Designing a minibinder against rhodanese

The starting design is a 64-residue minibinder that meets its target, the Enterobacteriaceae thiosulfate sulfurtransferase (rhodanese), mainly through its first helix and third strand. All structures and outcomes here are computer predictions of binding, not measurements.

Target sequence: MSTSFFVAADWLAEHIDDPEIQIIDARMAPAGQEALRDMAAEYRAGHVPNALFFDIEALSDHTSPLPHMMPRAEAFAVAMRELGVCSDKHLVVYDEGNLFSAPRAWWMLRTFGVEKVSILAGGLEGWRRDETAAGTRDAGGGRRGIRRAVRSSTN

Starting binder: MSDLEKLFKEGEGVKPDPSEWKDMEESYEKTVEGEDEEYYYKAFFRWDKKTGLVVLDHVLRRPK

Computed backbone of the complex, before any changes:
Amino acid sequence: MSTSFFVAADWLAEHIDDPEIQIIDARMAPAGQEALRDMAAEYRAGHVPNALFFDIEALSDHTSPLPHMMPRAEAFAVAMRELGVCSDKHLVVYDEGNLFSAPRAWWMLRTFGVEKVSILAGGLEGWRRDETAAGTRDAGGGRRGIRRAVRSSTN
Amino acid sequence: MSDLEKLFKEGEGVKPDPSEWKDMEESYEKTVEGEDEEYYYKAFFRWDKKTGLVVLDHVLRRPK
Repeated sequence: MSTSFFVAADWLAEHIDDPEIQIIDARMAPAGQEALRDMAAEYRAGHVPNALFFDIEALSDHTSPLPHMMPRAEAFAVAMRELGVCSDKHLVVYDEGNLFSAPRAWWMLRTFGVEKVSILAGGLEGWRRDETAAGTRDAGGGRRGIRRAVRSSTN
Repeated sequence: MSDLEKLFKEGEGVKPDPSEWKDMEESYEKTVEGEDEEYYYKAFFRWDKKTGLVVLDHVLRRPK
């Protein structure tokens, strides 16, 4: 049985605390915007609950004439261990929602042996849209940020 | 299999034939194009002679 290529935000919300799922924030600054955007800072400012930051720039081999080349397997394994990624879990990767970089992270993970990798359909933008709709239904008791047992990032 | 998954997996065939490696540049790029009902897609693949690995670097999409 193959893992779904895409998962929906509704599905992920229902499984947000499932210990067999790990969520991967794989946002990457577009070419020409690297000096203007700090994706690690954007991650710290808000992300899907429990997401780990998959820093594509830091994970890439920069000794090649072309940007963002694949790292060696040993370097990738060290980085995944430090990040706490478990290769036998179901990894769900996302970007902003434009598919710019989530497919890259999906590719890297599969290349280095992770069998169960999906992309969050709609990315962070889609997640926040659903969170806003859900937050509207929960507005009576909620605050932005950490709420109830199922948490979402603030706007 | 979604059209996007098919597009990305086409990149697994970007790797040049081993008989060609001797004469190739240290790395090269190739794009694969696709579409769905809402968007056109361009997937950018790169190959590195040093590692022998293909990578999907990024995807650009444009509304139809």

The binder's helix 1 lies against the target's Phe5, Phe6 and a helix bearing Pro103, Trp106 and Trp107. Strand 3 runs from the target's Met70, past that helix, to the Gly97–Phe100 loop, while strand 2 reaches Pro67 and Met69.

Each round alters the template, the best design so far, and is compared with it. Changed residues are always the binder's, and the partners they touch are the target's.

Round 1. Glu5Asp shortens a helix residue resting on Phe5, and Val55Asp puts a charge on strand 3 against Met70 and Arg104. The variant ranks far lower. Asp5 adds hydrogen bonds to Ser4 and Phe5, and Asp55 forms a salt bridge with Arg104, but binder Asp57 loses its hydrogen bond to His68. The new polar contacts may not repay the cost of shielding charges from water.

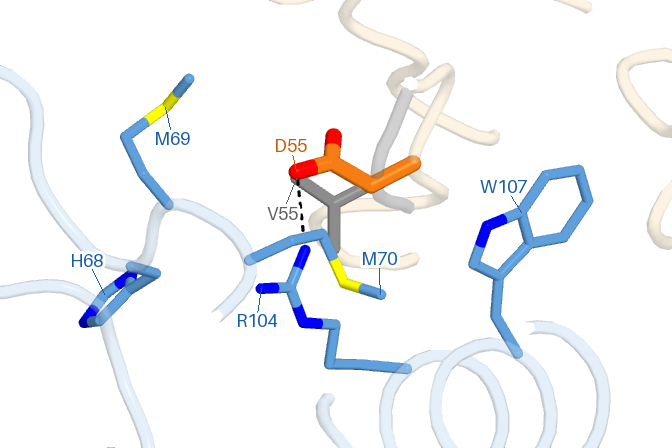
Val55Asp near target Met70 and Arg104, with the old side chain gray, the new one orange and target residues blue. Throughout, dashed lines are the polar contacts of just the one model drawn; the description keeps to bonds found in a majority of the models.

Round 2. Phe8Pro replaces a helix 1 ring that lies against Phe5, Pro103 and Trp106. This scores far below the template, and the model cannot place the binder reliably. Proline probably both empties a hydrophobic site and disrupts the helix, since it has no backbone NH to donate.

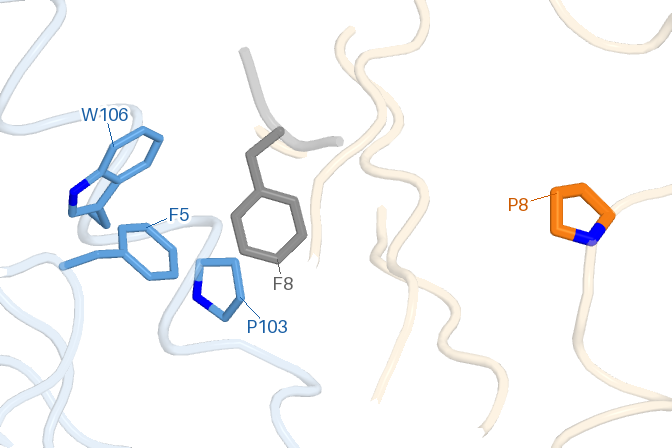
Phe8Pro overlaid on the template's pose, with target Phe5, Pro103 and Trp106.

Round 3. Leu4Phe enlarges a residue touching Phe6, while Leu60Glu puts an acid where leucine meets Phe100. Together they rank far lower. Phe4 extends to Phe5, Leu99 and Pro103, but Glu60 keeps no lasting contact. Uncovering Phe100 may be the cost, though the changes are not separated.

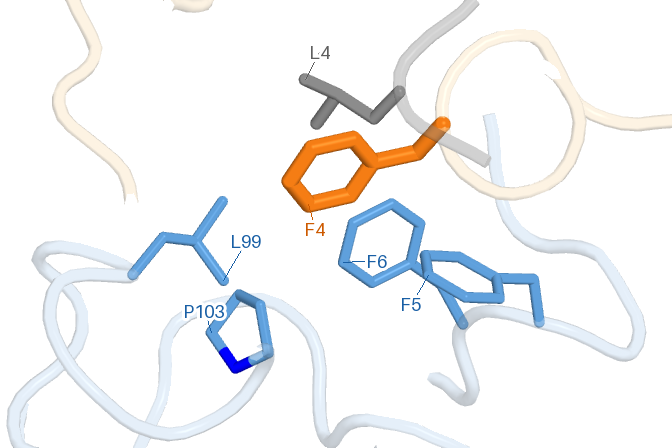
Leu4Phe among target Phe5, Phe6, Leu99 and Pro103.

Round 4. The changes are Arg46Phe, Asp48Met and Lys50Arg. Arg46 touches Met69 and hydrogen-bonds to the Pro67 backbone, Asp48 touches Met69, and Lys50 only grazes Thr63 and Ser64. The variant ranks about level, so the template stays. Phe46 retains Met69, Met48 moves to Met70, and Arg50 finds no regular partner. Hydrophobic gains may offset lost hydrogen bonding.

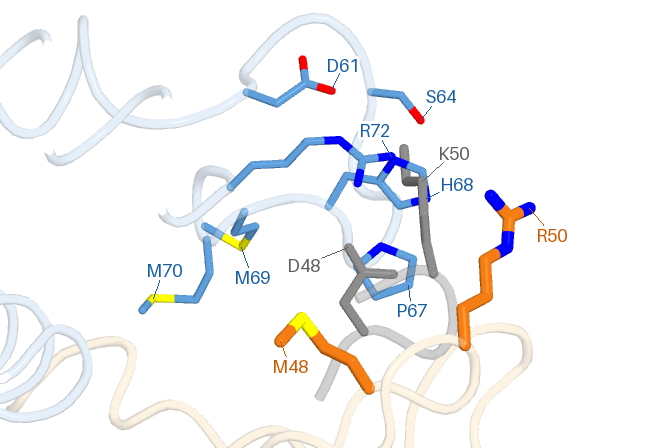
Lys50Arg and Asp48Met beside target Ser64, Met69 and Met70.

Round 5. Tyr28Phe alters a strand 1 residue with no stable target contact, and Leu56Ile reshapes one lying on Pro103 and Trp107. The pair scores below the template. Ile56 keeps both partners, but binder Phe8 loses Trp106. Isoleucine branches nearer the backbone, which may subtly shift the fit.

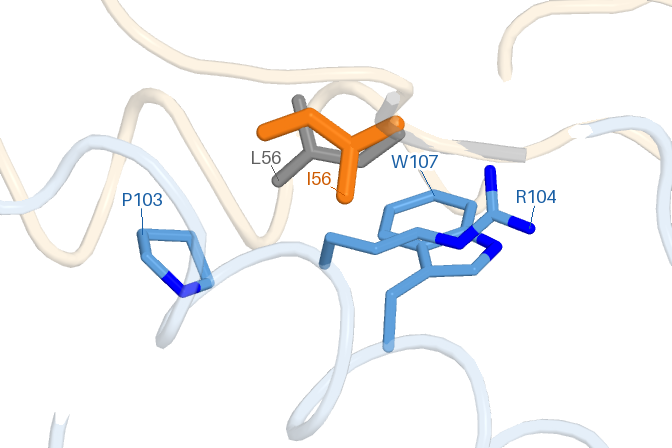
Leu56Ile against target Pro103, Arg104 and Trp107.

Round 6. Val55Ala trims the side chain that touches Met70 and Arg104. It ranks higher and becomes the template. Ala55 keeps only Met70, while the binder's loop residue Glu26 now reaches Pro65 and Leu66. A smaller side chain probably lets the binder settle closer here.

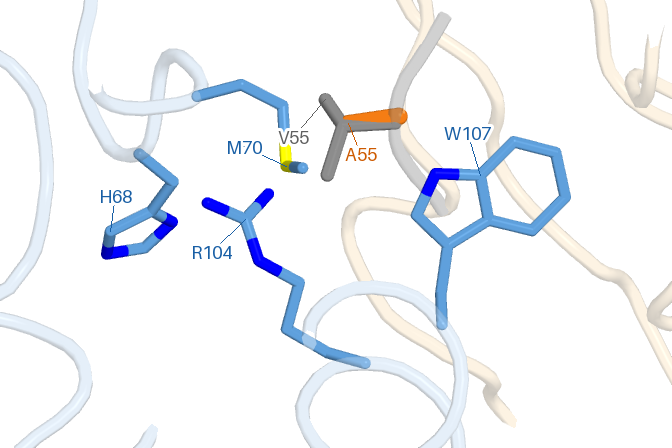
Val55Ala next to target Met70 and Arg104.

Round 7. Lys9Gln removes a positive charge that touches Trp106 near the likewise positive Arg110. With it come Ala55Pro at Met70 and His58Ser at Phe100. The result ranks far lower. The new residues keep those packing partners and Pro55 adds Trp107, but binder Val54 loses its backbone hydrogen bond to Trp107, binder Phe45 leaves that ring, and binder Glu12 loses a salt bridge with Arg110. Proline distorting the strand is one plausible cause.

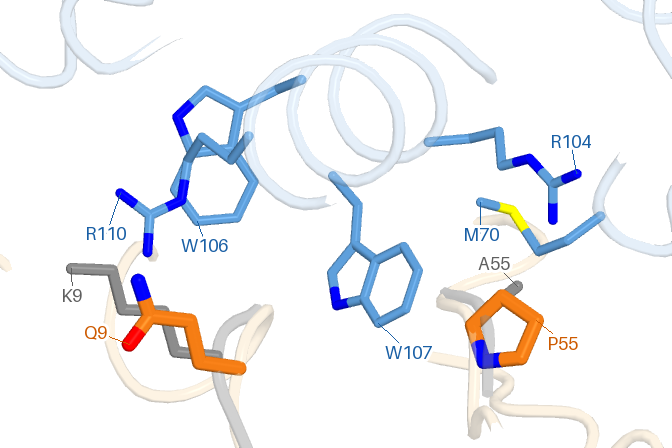
Ala55Pro and Lys9Gln with target Met70, Trp106, Trp107 and Arg110.

Round 8. Thr31Glu and Glu38Asn alter residues with no persistent target contact. Asp57Leu replaces an acid that hydrogen-bonds to His68 and pairs with Arg104. This design scores above the template, and all three changes carry forward. Leu57 only brushes Met28, His68 and Arg104, while binder Phe8 trades Trp106 for Leu99 and a backbone hydrogen bond to Trp107. Removing a partly buried charge may help, but no change is tested alone.

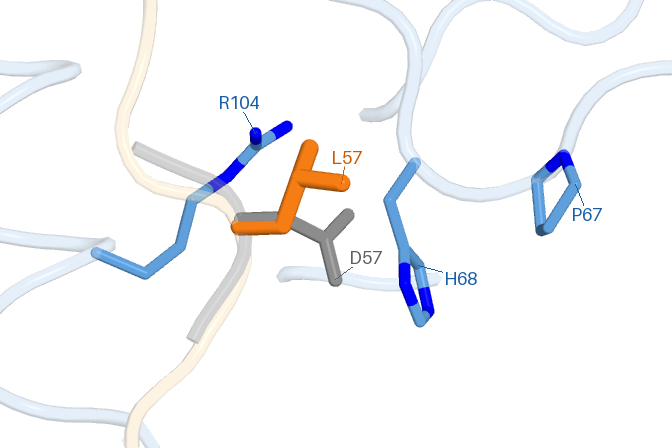
Asp57Leu near target Pro67, His68 and Arg104.

Round 9. Leu53Ile alters a residue touching Thr111. Arg61Leu replaces one that lies on Asn98 and hydrogen-bonds to the Gly97 backbone. The variant falls far below the template. Ile53 shifts to Met70, and Leu61 touches Asn98 and Leu99 but cannot make that hydrogen bond. The loop's exposed backbone may prefer a polar partner.

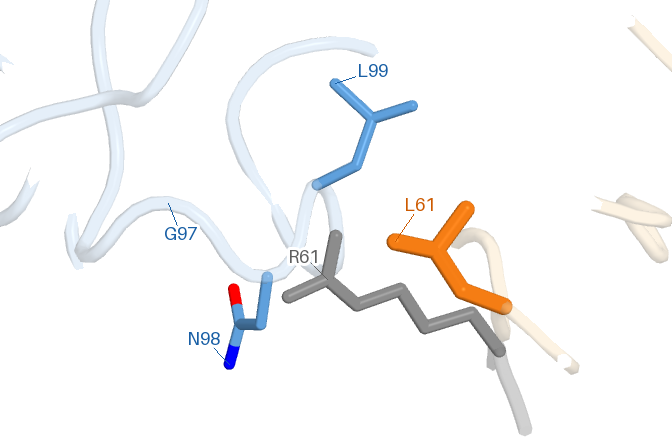
Arg61Leu beside target Gly97, Asn98 and Leu99.

Round 10. Val59Ile adds one carbon to a residue that sits on Pro103 and makes a backbone-to-backbone hydrogen bond with Phe100. It ranks far lower. Ile59 preserves both interactions, while binder Leu56 loses Arg104 and binder Phe8 gains Ile119. The extra bulk may nudge the binder in this template, but the contacts do not explain so large a drop.

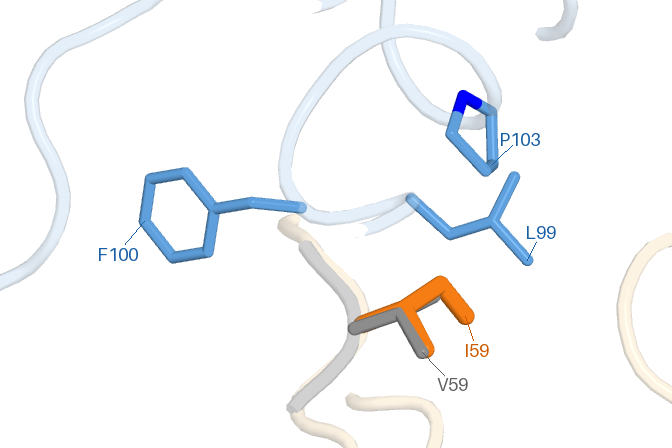
Val59Ile with target Leu99, Phe100 and Pro103.

Round 11. Phe8Tyr adds a hydroxyl to the ring now surrounded by Phe5, Phe6, Leu99 and Pro103. Arg61Lys swaps the base at Gly97 and Asn98. The combination scores far below the template. Tyr8 gives up Phe6 and Leu99 for Trp106, and Lys61 keeps the Gly97 hydrogen bond but leaves Asn98. Either a hydroxyl in a greasy site or the loss of arginine's broad tip could be responsible.

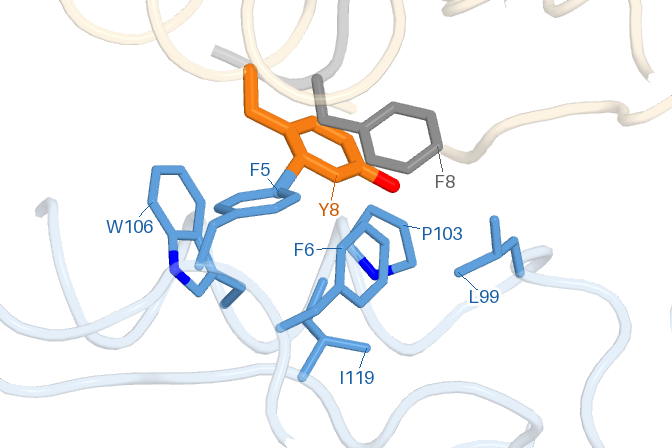
Phe8Tyr amid target Phe5, Phe6, Leu99, Pro103 and Trp106.

Round 12. Leu4Phe, at Phe6, is paired with Val59Thr, at Phe100 and Pro103. The design ranks lower. Phe4 again spreads to Phe5, Leu99 and Pro103, and Thr59 adds a hydrogen bond to the Leu99 backbone. Binder Phe8 loses Leu99, so the two rings may be competing for space.

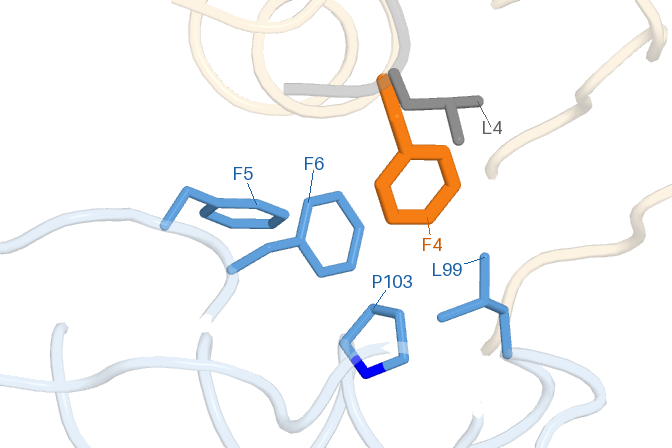
Leu4Phe facing target Phe5, Phe6, Leu99 and Pro103.

Round 13. Three conservative changes arrive together: Glu5Asp at Phe5, Val59Ile at Phe100 and Pro103, and Arg61Lys at Gly97 and Asn98. They score far below the template. Asp5 adds Thr3 and Ser4, Ile59 keeps valine's contacts, and Lys61 again leaves Asn98. Val59Ile alone gives a large drop, so the other two cannot be judged.

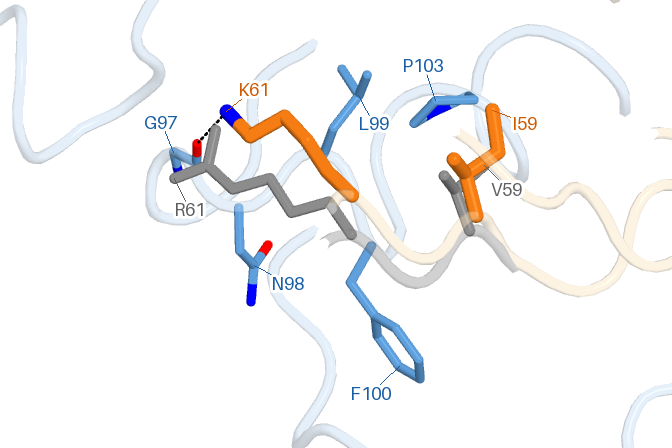
Val59Ile and Arg61Lys along target Gly97–Phe100 and Pro103.

Round 14. Ala55Val restores the original residue at Met70, and Val59Ile enlarges the one at Phe100 and Pro103. The ranking is far lower. Val55 regains Arg104, and Ile59 holds the same partners. Each substitution is unfavorable in an earlier single comparison, and both may crowd strand 3.

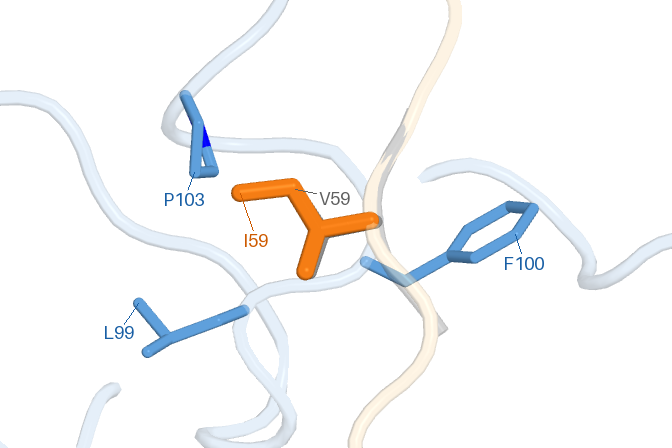
Val59Ile beside target Leu99, Phe100 and Pro103.

Round 15. Leu57Val shortens the side chain that skims Met28, His68 and Arg104. It scores below the template. Val57 has the same faint contacts, yet binder Phe8 shifts from Leu99 toward Trp106 and Ile119. Leucine's length may help seat the binder, though the local contacts do not show how.

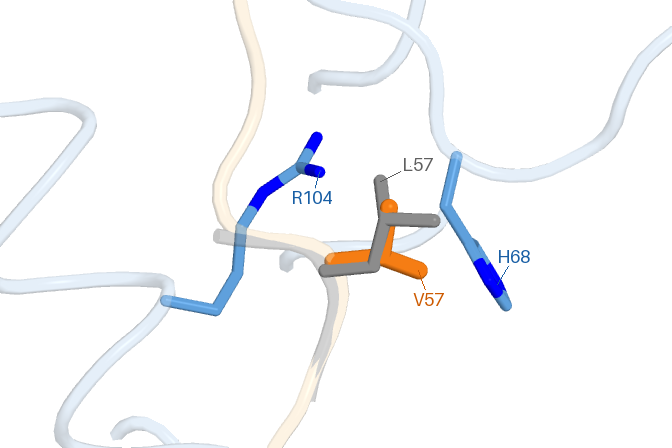
Leu57Val near target His68 and Arg104.

Round 16. Arg61Asp reverses the charge of the residue that meets Gly97 and Asn98. The variant ranks far lower, with no dependable binding pose. Aspartate is short and cannot donate a side-chain hydrogen bond, so it probably cannot anchor this end of the strand.

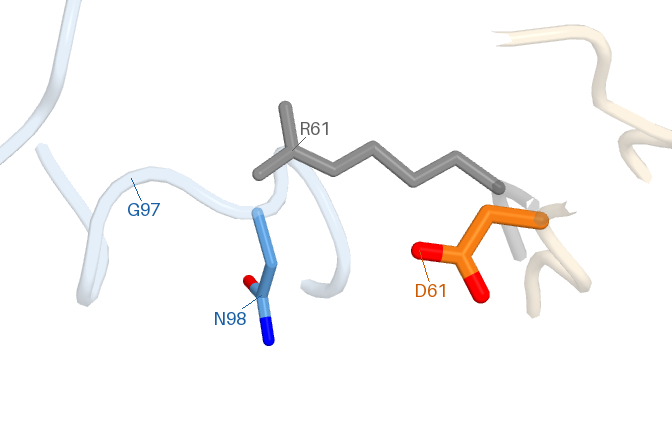
Arg61Asp overlaid on the template's pose, with target Gly97 and Asn98.

Round 17. Gly11Leu adds a side chain where helix 1 hardly reaches Trp107, and Val59Ile enlarges the residue at Phe100 and Pro103. The pair ranks higher and becomes the template. Leu11 lies against Trp106, Ile59 keeps its partners, and binder Phe8 moves from Leu99 to Trp106 and Ile119. Round 10 differs only in lacking Leu11, so leucine turns a large loss into a gain, probably by filling a gap and steadying the helix. Whether it needs Ile59 is untested.

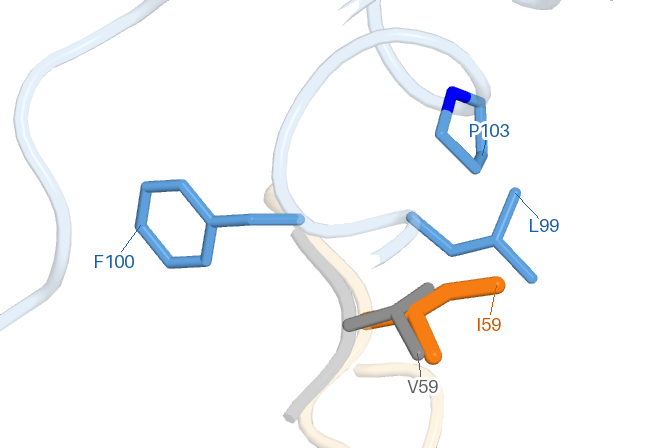
Val59Ile against target Leu99, Phe100 and Pro103.

Round 18. Leu53Glu charges a residue now on Met70, and Leu57Tyr enlarges one now on His68. This design scores far below the template. Glu53 only grazes Met69 and Met70, Tyr57 scarcely meets His68 and Arg104, and binder Ile59 loses its backbone hydrogen bond with Phe100. Charge, bulk or both may pry the strand away.

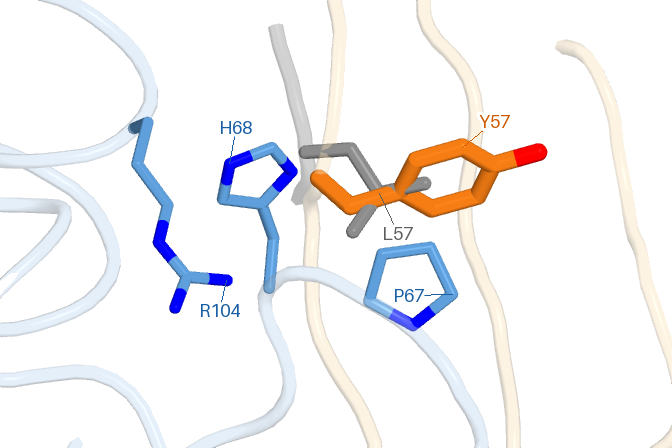
Leu57Tyr near target Pro67, His68 and Arg104.

Round 19. Glu5Gly removes the side chain on Phe5, and Leu11Trp enlarges the one on Trp106. Asp48Leu replaces an acid that touches Met69 and lies near the target's Asp61. The variant ranks far lower, and its placement is uncertain. Glycine may loosen the helix, or tryptophan may overfill the gap, but the effects cannot be separated.

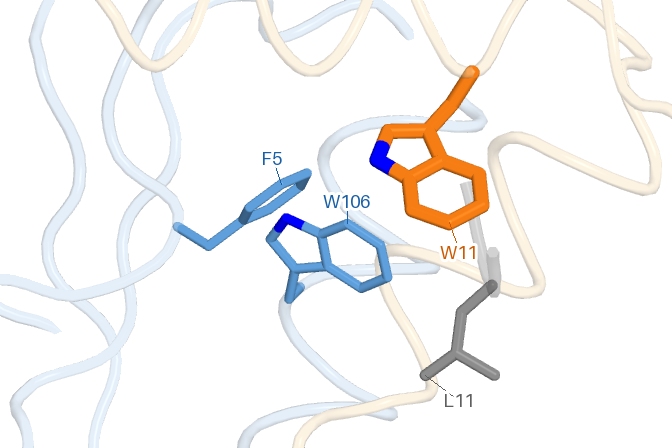
Leu11Trp overlaid on the template's pose, with target Phe5 and Trp106.

The best design is the one from round 17, carrying Gly11Leu, Thr31Glu, Glu38Asn, Val55Ala, Asp57Leu and Val59Ile. It ranks far higher than the start, and its interface is predicted with confidence.

Final binder: MSDLEKLFKELEGVKPDPSEWKDMEESYEKEVEGEDENYYYKAFFRWDKKTGLVALLHILRRPK

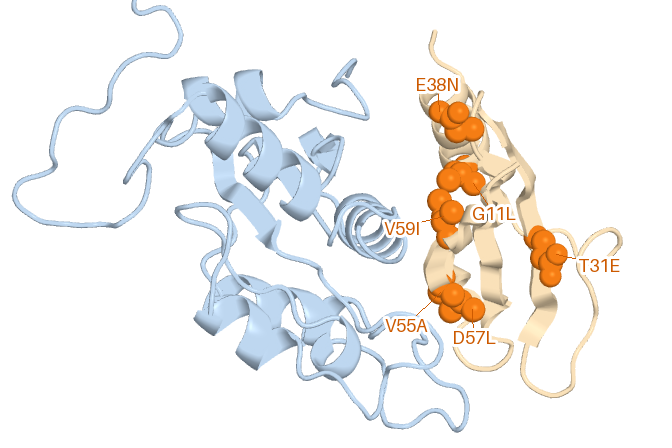
The final complex, with the target pale blue, the binder pale orange and side chains that differ from the start as orange spheres.

The predictions favor a binder that covers the target's hydrophobic patch with closely fitted side chains. On binder helix 1, that means phenylalanine at 8 among target Phe5, Phe6, Pro103, Trp106 and Ile119, flanked by leucines at 4 and 11. Binder Glu12 supplies a salt bridge to target Arg110.

On binder strand 3, they favor small alanine at 55 against target Met70, and leucines at 53, 56, 57 and 60 against target Met70, Trp107, His68 and Phe100, respectively. Support for the leucines at 4, 53, 56 and 60 comes only from combined changes. Binder positions 54 and 59 make backbone hydrogen bonds to target Trp107 and Phe100, with isoleucine at 59 favored only alongside Leu11. Arginine suits position 61, beside target Asn98.

The predictions argue against proline in the contacting helix or strand, against acid at 61, and less directly against acids at 53, 55 and 60. Larger rings at 4, 11 and 57 appear only in lower-ranked designs. Extra contacts, even salt bridges, are no guarantee of better predicted binding, and each side chain has to be judged together with its neighbors.